# A minibinder on the strands and loop of a Zostera marina dirigent protein

The binder covers a patch of the Zostera marina dirigent protein where β-strands, bearing aromatic and aliphatic side chains, lie beside a proline-rich loop. It is a 79-residue minibinder that faces this surface with helix 3, helix 4 and the loop leading into helix 3. All structures here are modeled, so every effect on binding is a prediction rather than a measurement.

Target sequence: MDPMVKFFSVTILLILSISSTTTISFCSAFERKSALKGVGKSTRKLLQPVEAHFQFYWHESFSGPDASSIIIAGANSTDSGDKEFGTTYAFDNPLTVDPIPPNSTSDVIGNMQGFYVLTAKEKVALAVTLNLVLKDPVFKDSILSFQGRVDTDSKMREVPIVGGTGVFRGATGYYVSQEVFSFPHSNIILFDIYACIYSHQKLTQFM

Starting binder: MRRALSAEEKGKIYDEIVELAKEPQTPEVAEKRKRKLRELYPDNPPEAFDAVAETLSKAVENGDEERVEATLELIRRPL

This is the structural model for those sequences.
Amino acid sequence: MDPMVKFFSVTILLILSISSTTTISFCSAFERKSALKGVGKSTRKLLQPVEAHFQFYWHESFSGPDASSIIIAGANSTDSGDKEFGTTYAFDNPLTVDPIPPNSTSDVIGNMQGFYVLTAKEKVALAVTLNLVLKDPVFKDSILSFQGRVDTDSKMREVPIVGGTGVFRGATGYYVSQEVFSFPHSNIILFDIYACIYSHQKLTQFM
Amino acid sequence: MRRALSAEEKGKIYDEIVELAKEPQTPEVAEKRKRKLRELYPDNPPEAFDAVAETLSKAVENGDEERVEATLELIRRPL
């Protein structure tokens, strides 16, 4: 499989799902009213979402010349990541399809970019803002955005989609993340994103 | 309650995972590899480590020796 086909196949995990039985869908149909007022029957077009699932590993490195995450505010008492209330990190963390840290840019399928702040006084809990940037040609001009709270003691770290641009315009859903490895100056986190995409005609318009 | 594994016990489990990477890749070997990884990392999310086991299985199936070694080293590093 040539690199371009492999890259395309890996980053598009589209699950077309319409809940028809006992399974609760995480997406709702989007109704859009016609601008025609006074017609005896409103013209309505239901936009059926595509339920998409993206899965990848985030790689965060806090040290060295290639650090992907840096402190931009607050106190830092250790290099091992001990954090105090108010400490703020800016990050640009590479994403891969398997847990192995990338050797080159060809291993990277995208980046998660943003910042987080320690906003709890009694424990390590983060206010997070993330923007998903993908290399795949279908999504390369589109951003999926997240804002939420992460309690690092939780096994289930869930953050909602707040929206997006391009094919992600009007997107809803959430991600779940699970820490796979934690090292003194880095971590590897598995992300599962469950997105409702309403602009899916860009994904199916090719014949 | 599970007691903590000693460094020696962890080493033995890791060695078993290395030996499983040399066996013919059958569904039974793949399941055994998953169980051994969960044994090695009992406090970590099992779903994330099943994905690590699958990465190893695919590398073995493809004869990708560099990726096999890289995956085994990643598994060993926290120990």
């Amino acid at each position: 499989m040539d690199p371009m086909v492999k890259f395309f196949s890996v980053t598009i995990l589209l699950i077309l799902s319409i809940s028809s039985t006992t399974t609760i869908s995480f997406c709702s149909a989007f109704e859009r009213k016609s601008a025609l007022k006074g017609v005896g029957k409103s013209t309505r077009k239901l936009l059926q979402p595509v339920e998409a699932h993206f899965q990848f590993y985030w790689h965060e490195s806090f040290s060295g010349p290639d650090a992907s995450s840096i402190i931009i505010a607050g106190a830092n008492s250790t290099d091992s990541g001990d954090k105090e209330f108010g400490t703020t990190y800016a990050f640009d963390n590479p994403l891969t399809v398997d847990p192995i840290p990338p050797n080159s840019t060809s291993d990277v399928i995208g980046n998660m970019q943003g910042f987080y702040v320690l906003t709890a006084k009694e424990k390590v809990a983060l206010a997070v803002t993330l923007n998903l940037v993908l290399k795949d040609p279908v999504f390369k001009d589109s951003i999926l955005s997240f804002q939420g709270r992460v309690d690092t003691d939780s096994k289930m770290r869930e953050v909602p989609i707040v929206g997006g641009t391009g094919v992600f315009r009007g997107a809803t859903g959430y991600y779940v993340s699970q820490e796979v490895f934690s090292f003194p100056h880095s971590n590897i986190i598995l992300f599962d994103i469950y997105a409702c995409i309403y602009s899916h005609q860009k994904l199916t318009q090719f014949m | 309650m599970r007691r903590a594994l000693s460094a020696e016990e962890k080493g033995k489990i890791y060695d078993e995972i290395v030996e499983l990477a040399k066996e013919p890749q059958t569904p039974e070997v793949a399941e055994k590899r998953k169980r051994k990884l969960r044994e090695l990392y009992p406090d970590n999310p099992p779903e994330a480590f099943d994905a690590v086991a699958e990465t190893l299985s695919k590398a073995v199936e493809n004869g990708d020796e560099e990726r096999v070694e890289a995956t085994l080293e990643l598994i060993r590093r926290p120990l």

At the start, binder V52, T55, R67 and A70 meet the target loop at D98, P99 and I100. Binder Y41, P45, F49, R77 and P78 cover the target strand residues Q178, V180, F181 and F183, while binder L74 touches both regions. Each step mutates the incumbent, the best design so far, and is compared with it.

## Helix 3 at the target loop

Step 1. Predicted binding after V52→L/K58→R: greatly reduced. Binder V52 rests on target P99, whereas binder K58 has no lasting partner. The variant cannot be placed reliably, so its contacts are unknown, and this pair alone does not show which mutation matters. The start remains the incumbent.

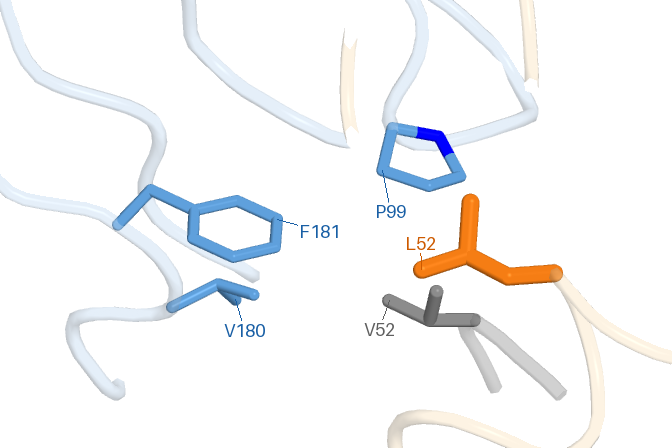
V52→L laid onto the incumbent's pose near target P99, V180 and F181, with the old side chain gray, the new one orange and target residues blue. Each close-up shows one of several predicted models, with close polar atoms joined by dashes; some don't hold up in repeat predictions, and the text doesn't count them.

Step 2. V52→L alone is expected to weaken the complex greatly, and is dropped. The contact with target P99 again gives way to an uncertain pose. Leucine is enough to cause the loss, which suggests that the space against the proline ring suits valine but not a longer branch.

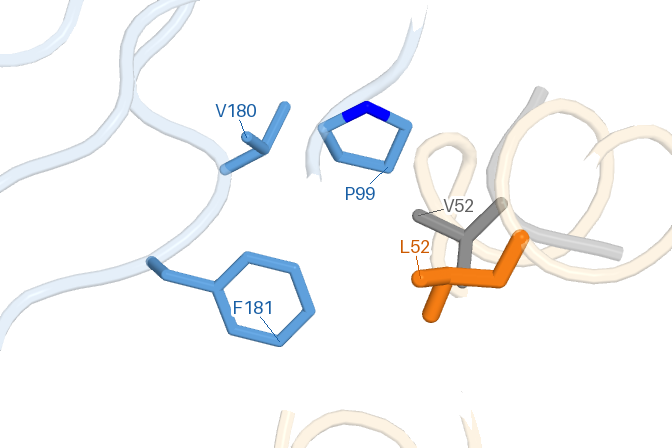
V52→L beside target P99, V180 and F181.

## Along the target strands

Step 3. If the binder undergoes L74→Y/R77→E, its complex is predicted to form less readily. Binder L74 lies among target P99, F181, F183 and I188, and binder R77 leans on target F183. The variant has no dependable pose and is set aside. A bulky phenol may crowd the hydrophobic cluster, or glutamate may cover the ring poorly.

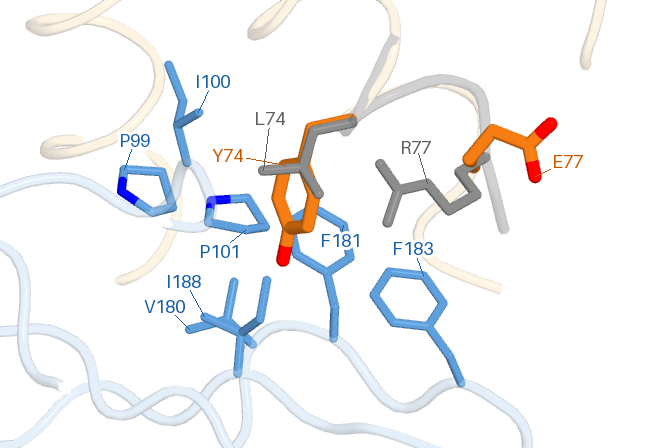
L74→Y/R77→E laid onto the incumbent's pose among target P99, F181, F183 and I188.

Step 4. Modeled binding after P45→Y/A48→W: reduced. Binder P45 sits on target Q178, and binder A48 grazes target Y57, V180 and L190. Two large rings might hold the binder off the strands, though the new placement is too uncertain to tell. The incumbent stays.

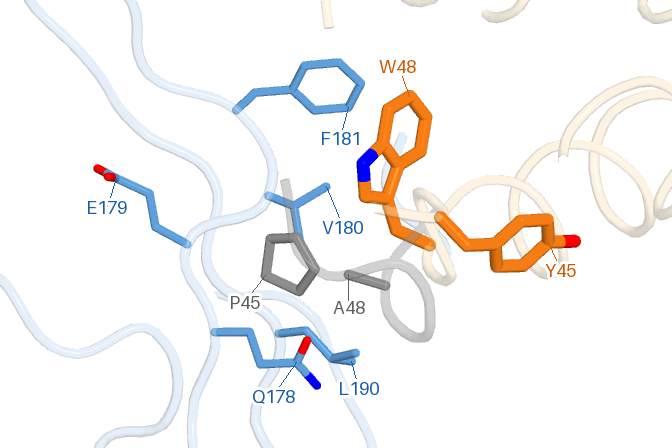
P45→Y/A48→W near target Q178, E179, V180, F181 and L190.

Step 5. Note that L74→I is expected to weaken the complex. Leucine links target P99 to F181, F183 and I188, while the isoleucine variant finds no settled position and is not kept. The two side chains have the same size and similar hydrophobicity, so shape or helix preference is the likely difference: isoleucine branches closer to the backbone.

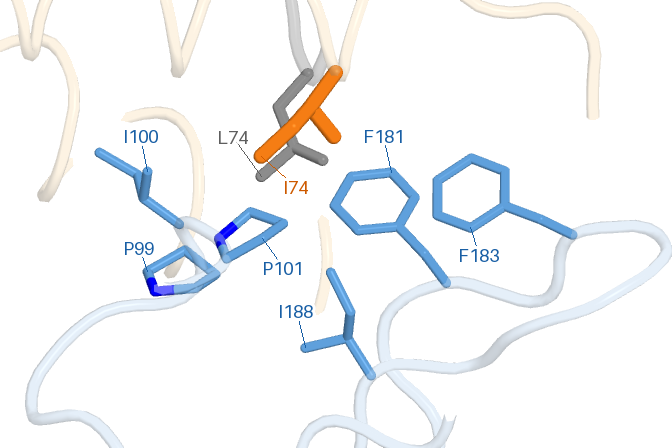
L74→I among target P99, I100, P101, F181, F183 and I188.

## Helices 3 and 4 across loop and strands

Step 6. With T71→Y/I75→H, the complex is predicted to form far less readily. Binder T71 only brushes target I100, as binder I75 does target F181. Light contact need not mean spare room for a ring, but without a trustworthy new pose the cause stays open. Neither mutation is kept.

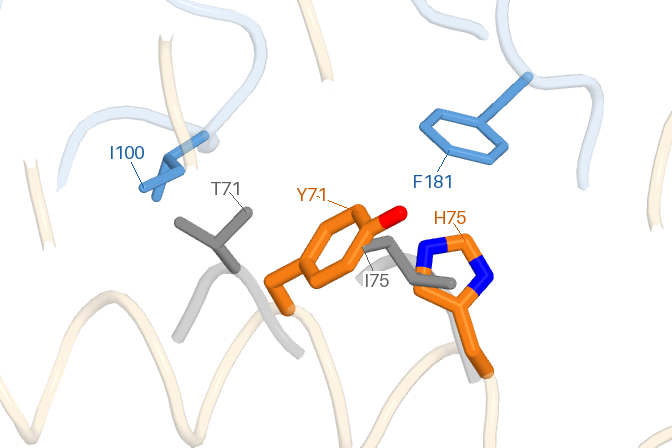
T71→Y/I75→H laid onto the incumbent's pose near target I100 and F181.

Step 7. Computed binding after R67→W/A70→L: greatly reduced. Binder R67 forms a salt bridge with target D98 and joins binder A70 against target I100. The variant's placement is unresolved, and the incumbent stands. Tryptophan cannot supply the charge pair and leucine may crowd the loop, so either could be responsible.

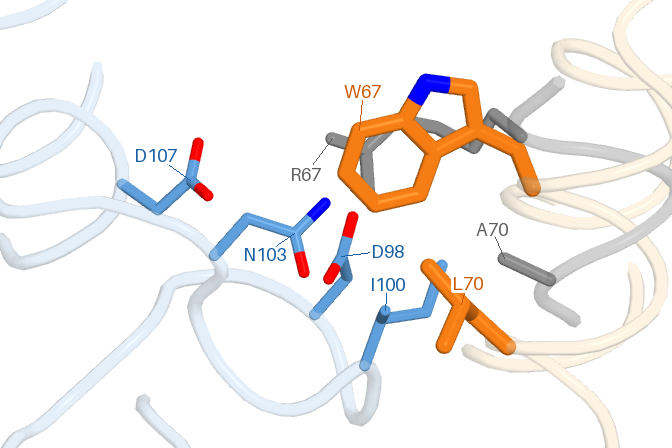
R67→W/A70→L laid onto the incumbent's pose near target D98, I100, N103 and D107.

Step 8. F49→W/P78→A is expected to strengthen the complex, and the variant becomes the incumbent. Both binder positions keep target F181, although 49 gives up target V180 and 78 gives up target F183. Elsewhere, binder A51 replaces T55 on target P99, binder T55 and T71 replace A70 on target I100, and binder L74 leaves target I188. Alanine may regularize the end of helix 4 and tryptophan offers a broader face, but their contributions are not separated.

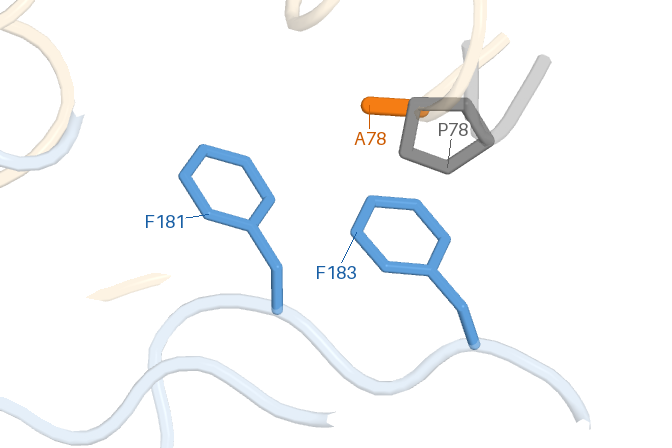
P78→A beside target F181 and F183.

Step 9. If the binder takes T71→Y, its complex is predicted to form less readily, so threonine stays. Threonine touches target I100, while tyrosine spreads over target D98, P99 and I100. The pose shifts, adding contacts with target M156, Q178 and V180 but separating binder A48, A51 and T55 from target V180, P99 and I100, respectively. The ring seems to gain its contacts at the expense of helix 3's fit.

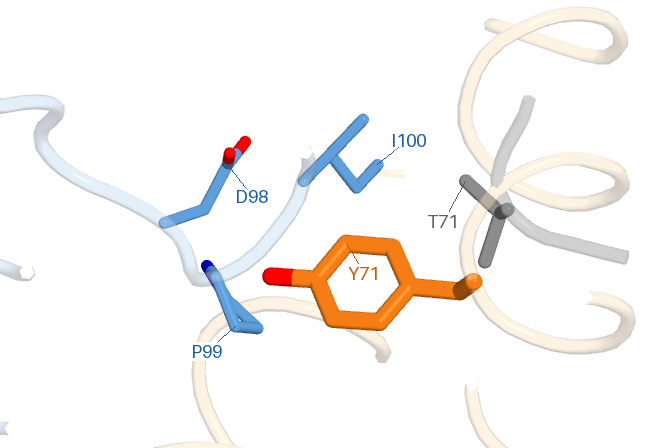
T71→Y against target D98, P99 and I100.

Step 10. Predicted binding after T55→Y/L74→I: greatly reduced. In the incumbent, binder T55 meets target D98 and I100, and binder L74 meets target I100, F181 and F183. The variant yields no credible pose and is discarded. Isoleucine is already unfavorable in step 5, and tyrosine may add crowding at the loop.

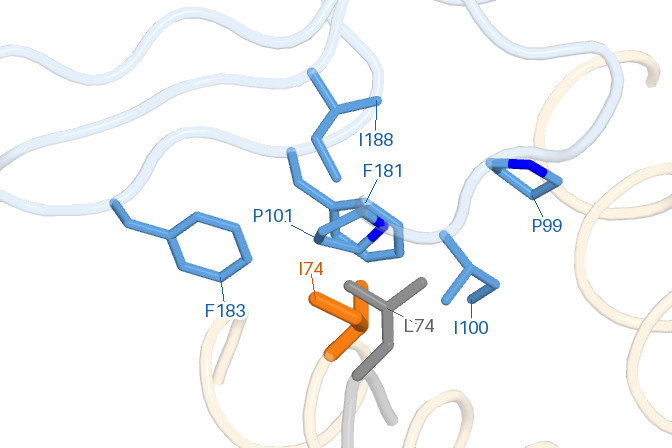
L74→I near target P99, I100, P101, F181, F183 and I188.

Step 11. Note that W49→L/R77→W is expected to strengthen the complex, and both mutations carry forward. Binder L49 only skims target F181, where tryptophan sat more closely, and binder W77 takes over arginine's contact with target F183. Binder Y41 and P45 gain target F181 and E179, while binder R67 loses a salt bridge to target D107. Aromatic packing at binder position 77 is a plausible benefit, though it is not tested alone.

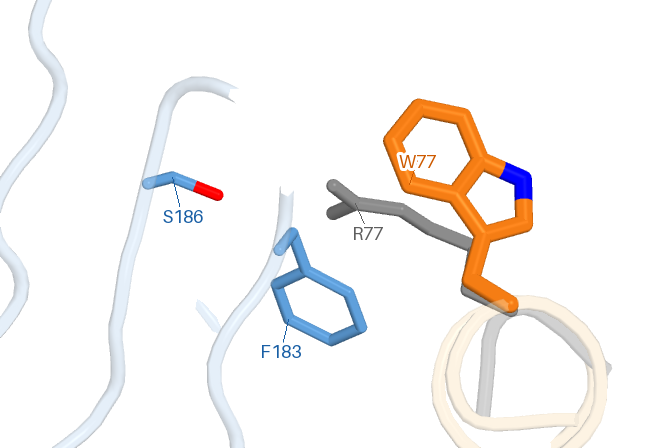
R77→W beside target F183 and S186.

Step 12. With A48→K/A70→L, the complex is predicted to form far less readily. Binder A48 nestles against target Y57 and V180, and binder A70 just reaches target I100. No reliable pose emerges, and both alanines stay. Lysine may force a charge onto a largely nonpolar patch, and A70→L also features in the large loss of step 7, but neither is isolated.

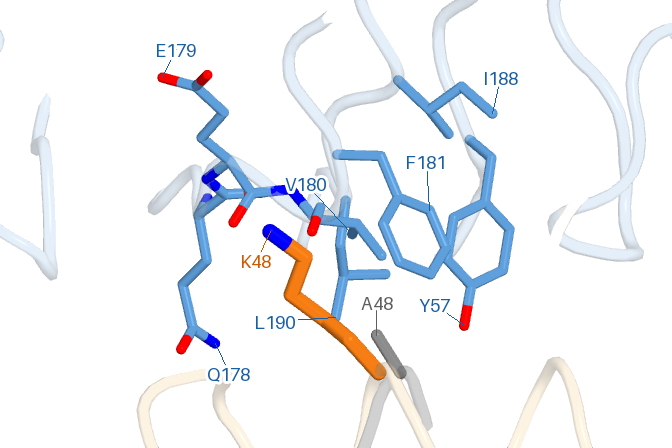
A48→K laid onto the incumbent's pose near target Y57, Q178, V180 and L190.

## The binder loop and the neighboring helices

Step 13. Modeled binding after Y41→F: greatly improved, making this variant the incumbent. Tyrosine lies against target F181, whereas phenylalanine holds no consistent target contact. Elsewhere, binder R67 gains packing against target I100. These contacts do not explain so large an effect; removing the hydroxyl may change how the binder's own loop settles.

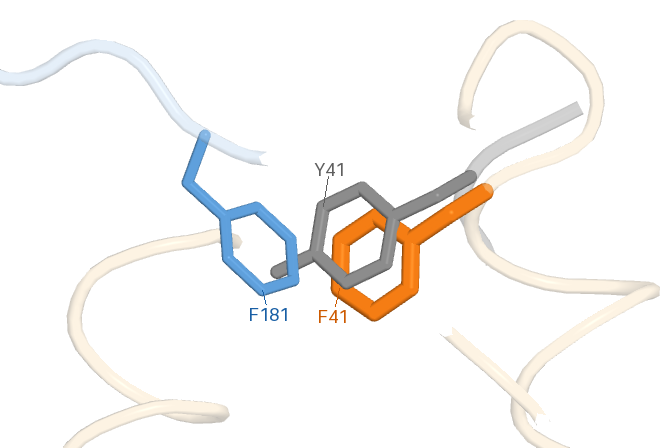
Y41→F near target F181.

Step 14. A70→I/L74→I is expected to weaken the complex and is not retained. Binder position 70 still only grazes target I100. Binder I74 keeps target I100, P101 and F181 but lacks leucine's contacts with F183 and I188, consistent with a shape effect in step 5. Binder F41 gains target F181, but binder E47 loses its hydrogen bond to target Q55 and binder A48 leaves target Y57.

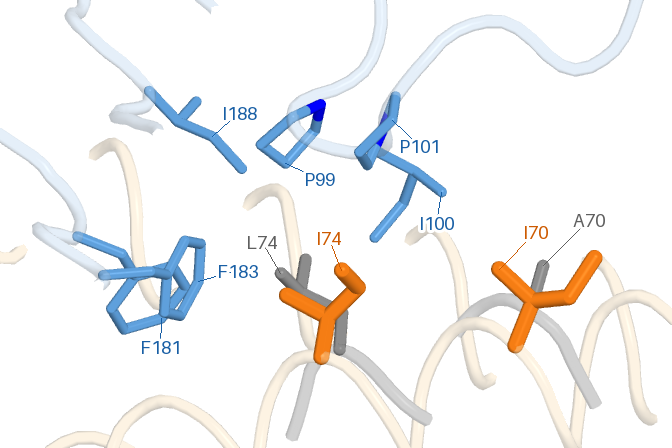
A70→I/L74→I among target I100, P101, F181, F183 and I188.

Step 15. If the binder undergoes N44→T/T55→V, its complex is predicted to form about as readily, and the incumbent stays. Binder position 44 trades a hydrogen bond to the backbone of target V180 for packing against that residue. Binder V55, similar in shape to threonine, keeps target I100 and adds D98. Binder F41 gains contact while P45 and T71 lose some, so the changes may offset each other.

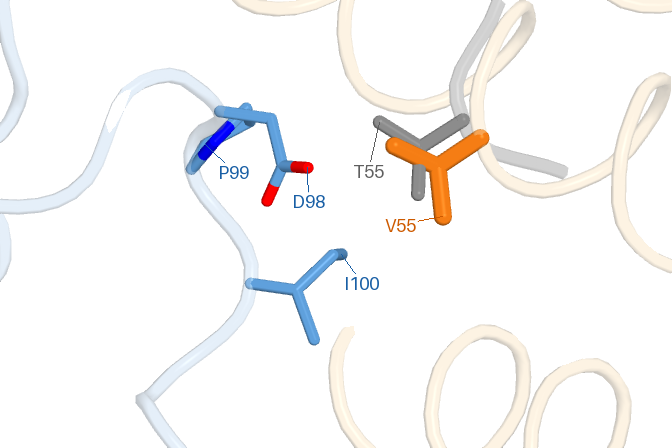
T55→V beside target D98, P99 and I100.

Step 16. Computed binding after A51→F: greatly reduced, so alanine stays. Alanine sits on target P99, but phenylalanine lies against target Q55 and L190 instead. Binder E47 loses its hydrogen bond to target Q55, and binder P45 leaves target V180. New contacts by binder F41 and T55, and relief of the like-charge pairing between binder E47 and target D192, apparently do not compensate.

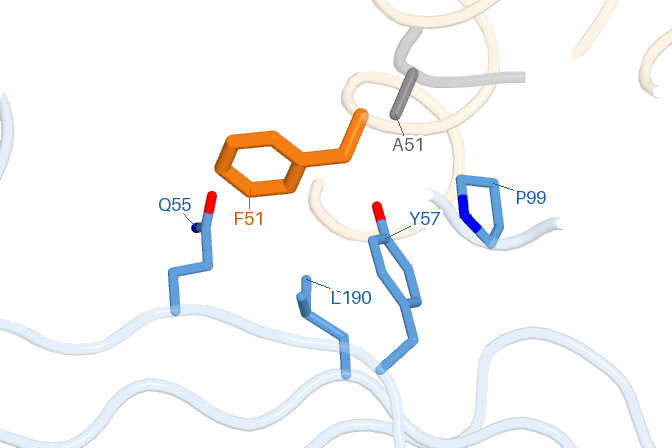
A51→F among target Q55, Y57, P99 and L190.

## The whole interface

The best design is the incumbent from step 13. It carries Y41→F/F49→L/R77→W/P78→A and is predicted to bind far better than the start, with a confidently modeled interface.

Final binder: MRRALSAEEKGKIYDEIVELAKEPQTPEVAEKRKRKLRELFPDNPPEALDAVAETLSKAVENGDEERVEATLELIRWAL

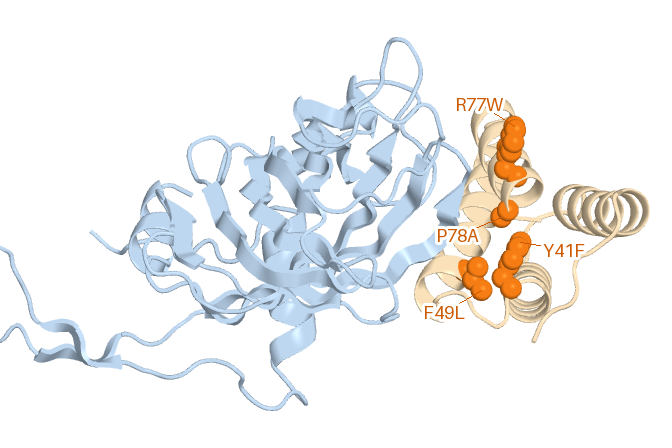
The final complex, with the target pale blue, the binder pale orange and the side chains that differ from the start as orange spheres.

The predictions favor a mostly hydrophobic face spanning the target's loop and strands. At its center, binder L74 reaches target I100, P101, F181, F183 and I188, and every variant with isoleucine or tyrosine there fares worse. Binder W77 covers target F183, and binder L49 and A78 flank target F181, although each is supported only as part of a pair. At binder position 41, phenylalanine is strongly preferred to tyrosine.

Elsewhere the models favor compact side chains: binder A48 on target Y57 and V180, binder A51 and V52 on target P99, and binder T55 and T71 on target I100. Valine appears tolerable at binder 55 alongside N44→T. The favored design also keeps a salt bridge from binder R67 to target D98, and hydrogen bonds from binder E47 to target Q55 and binder N44 to the backbone of target V180.

The predictions argue against extra bulk at binder positions 51, 52 and 71 and, on the weaker evidence of paired mutations, against large side chains at 45, 48, 55 and 70.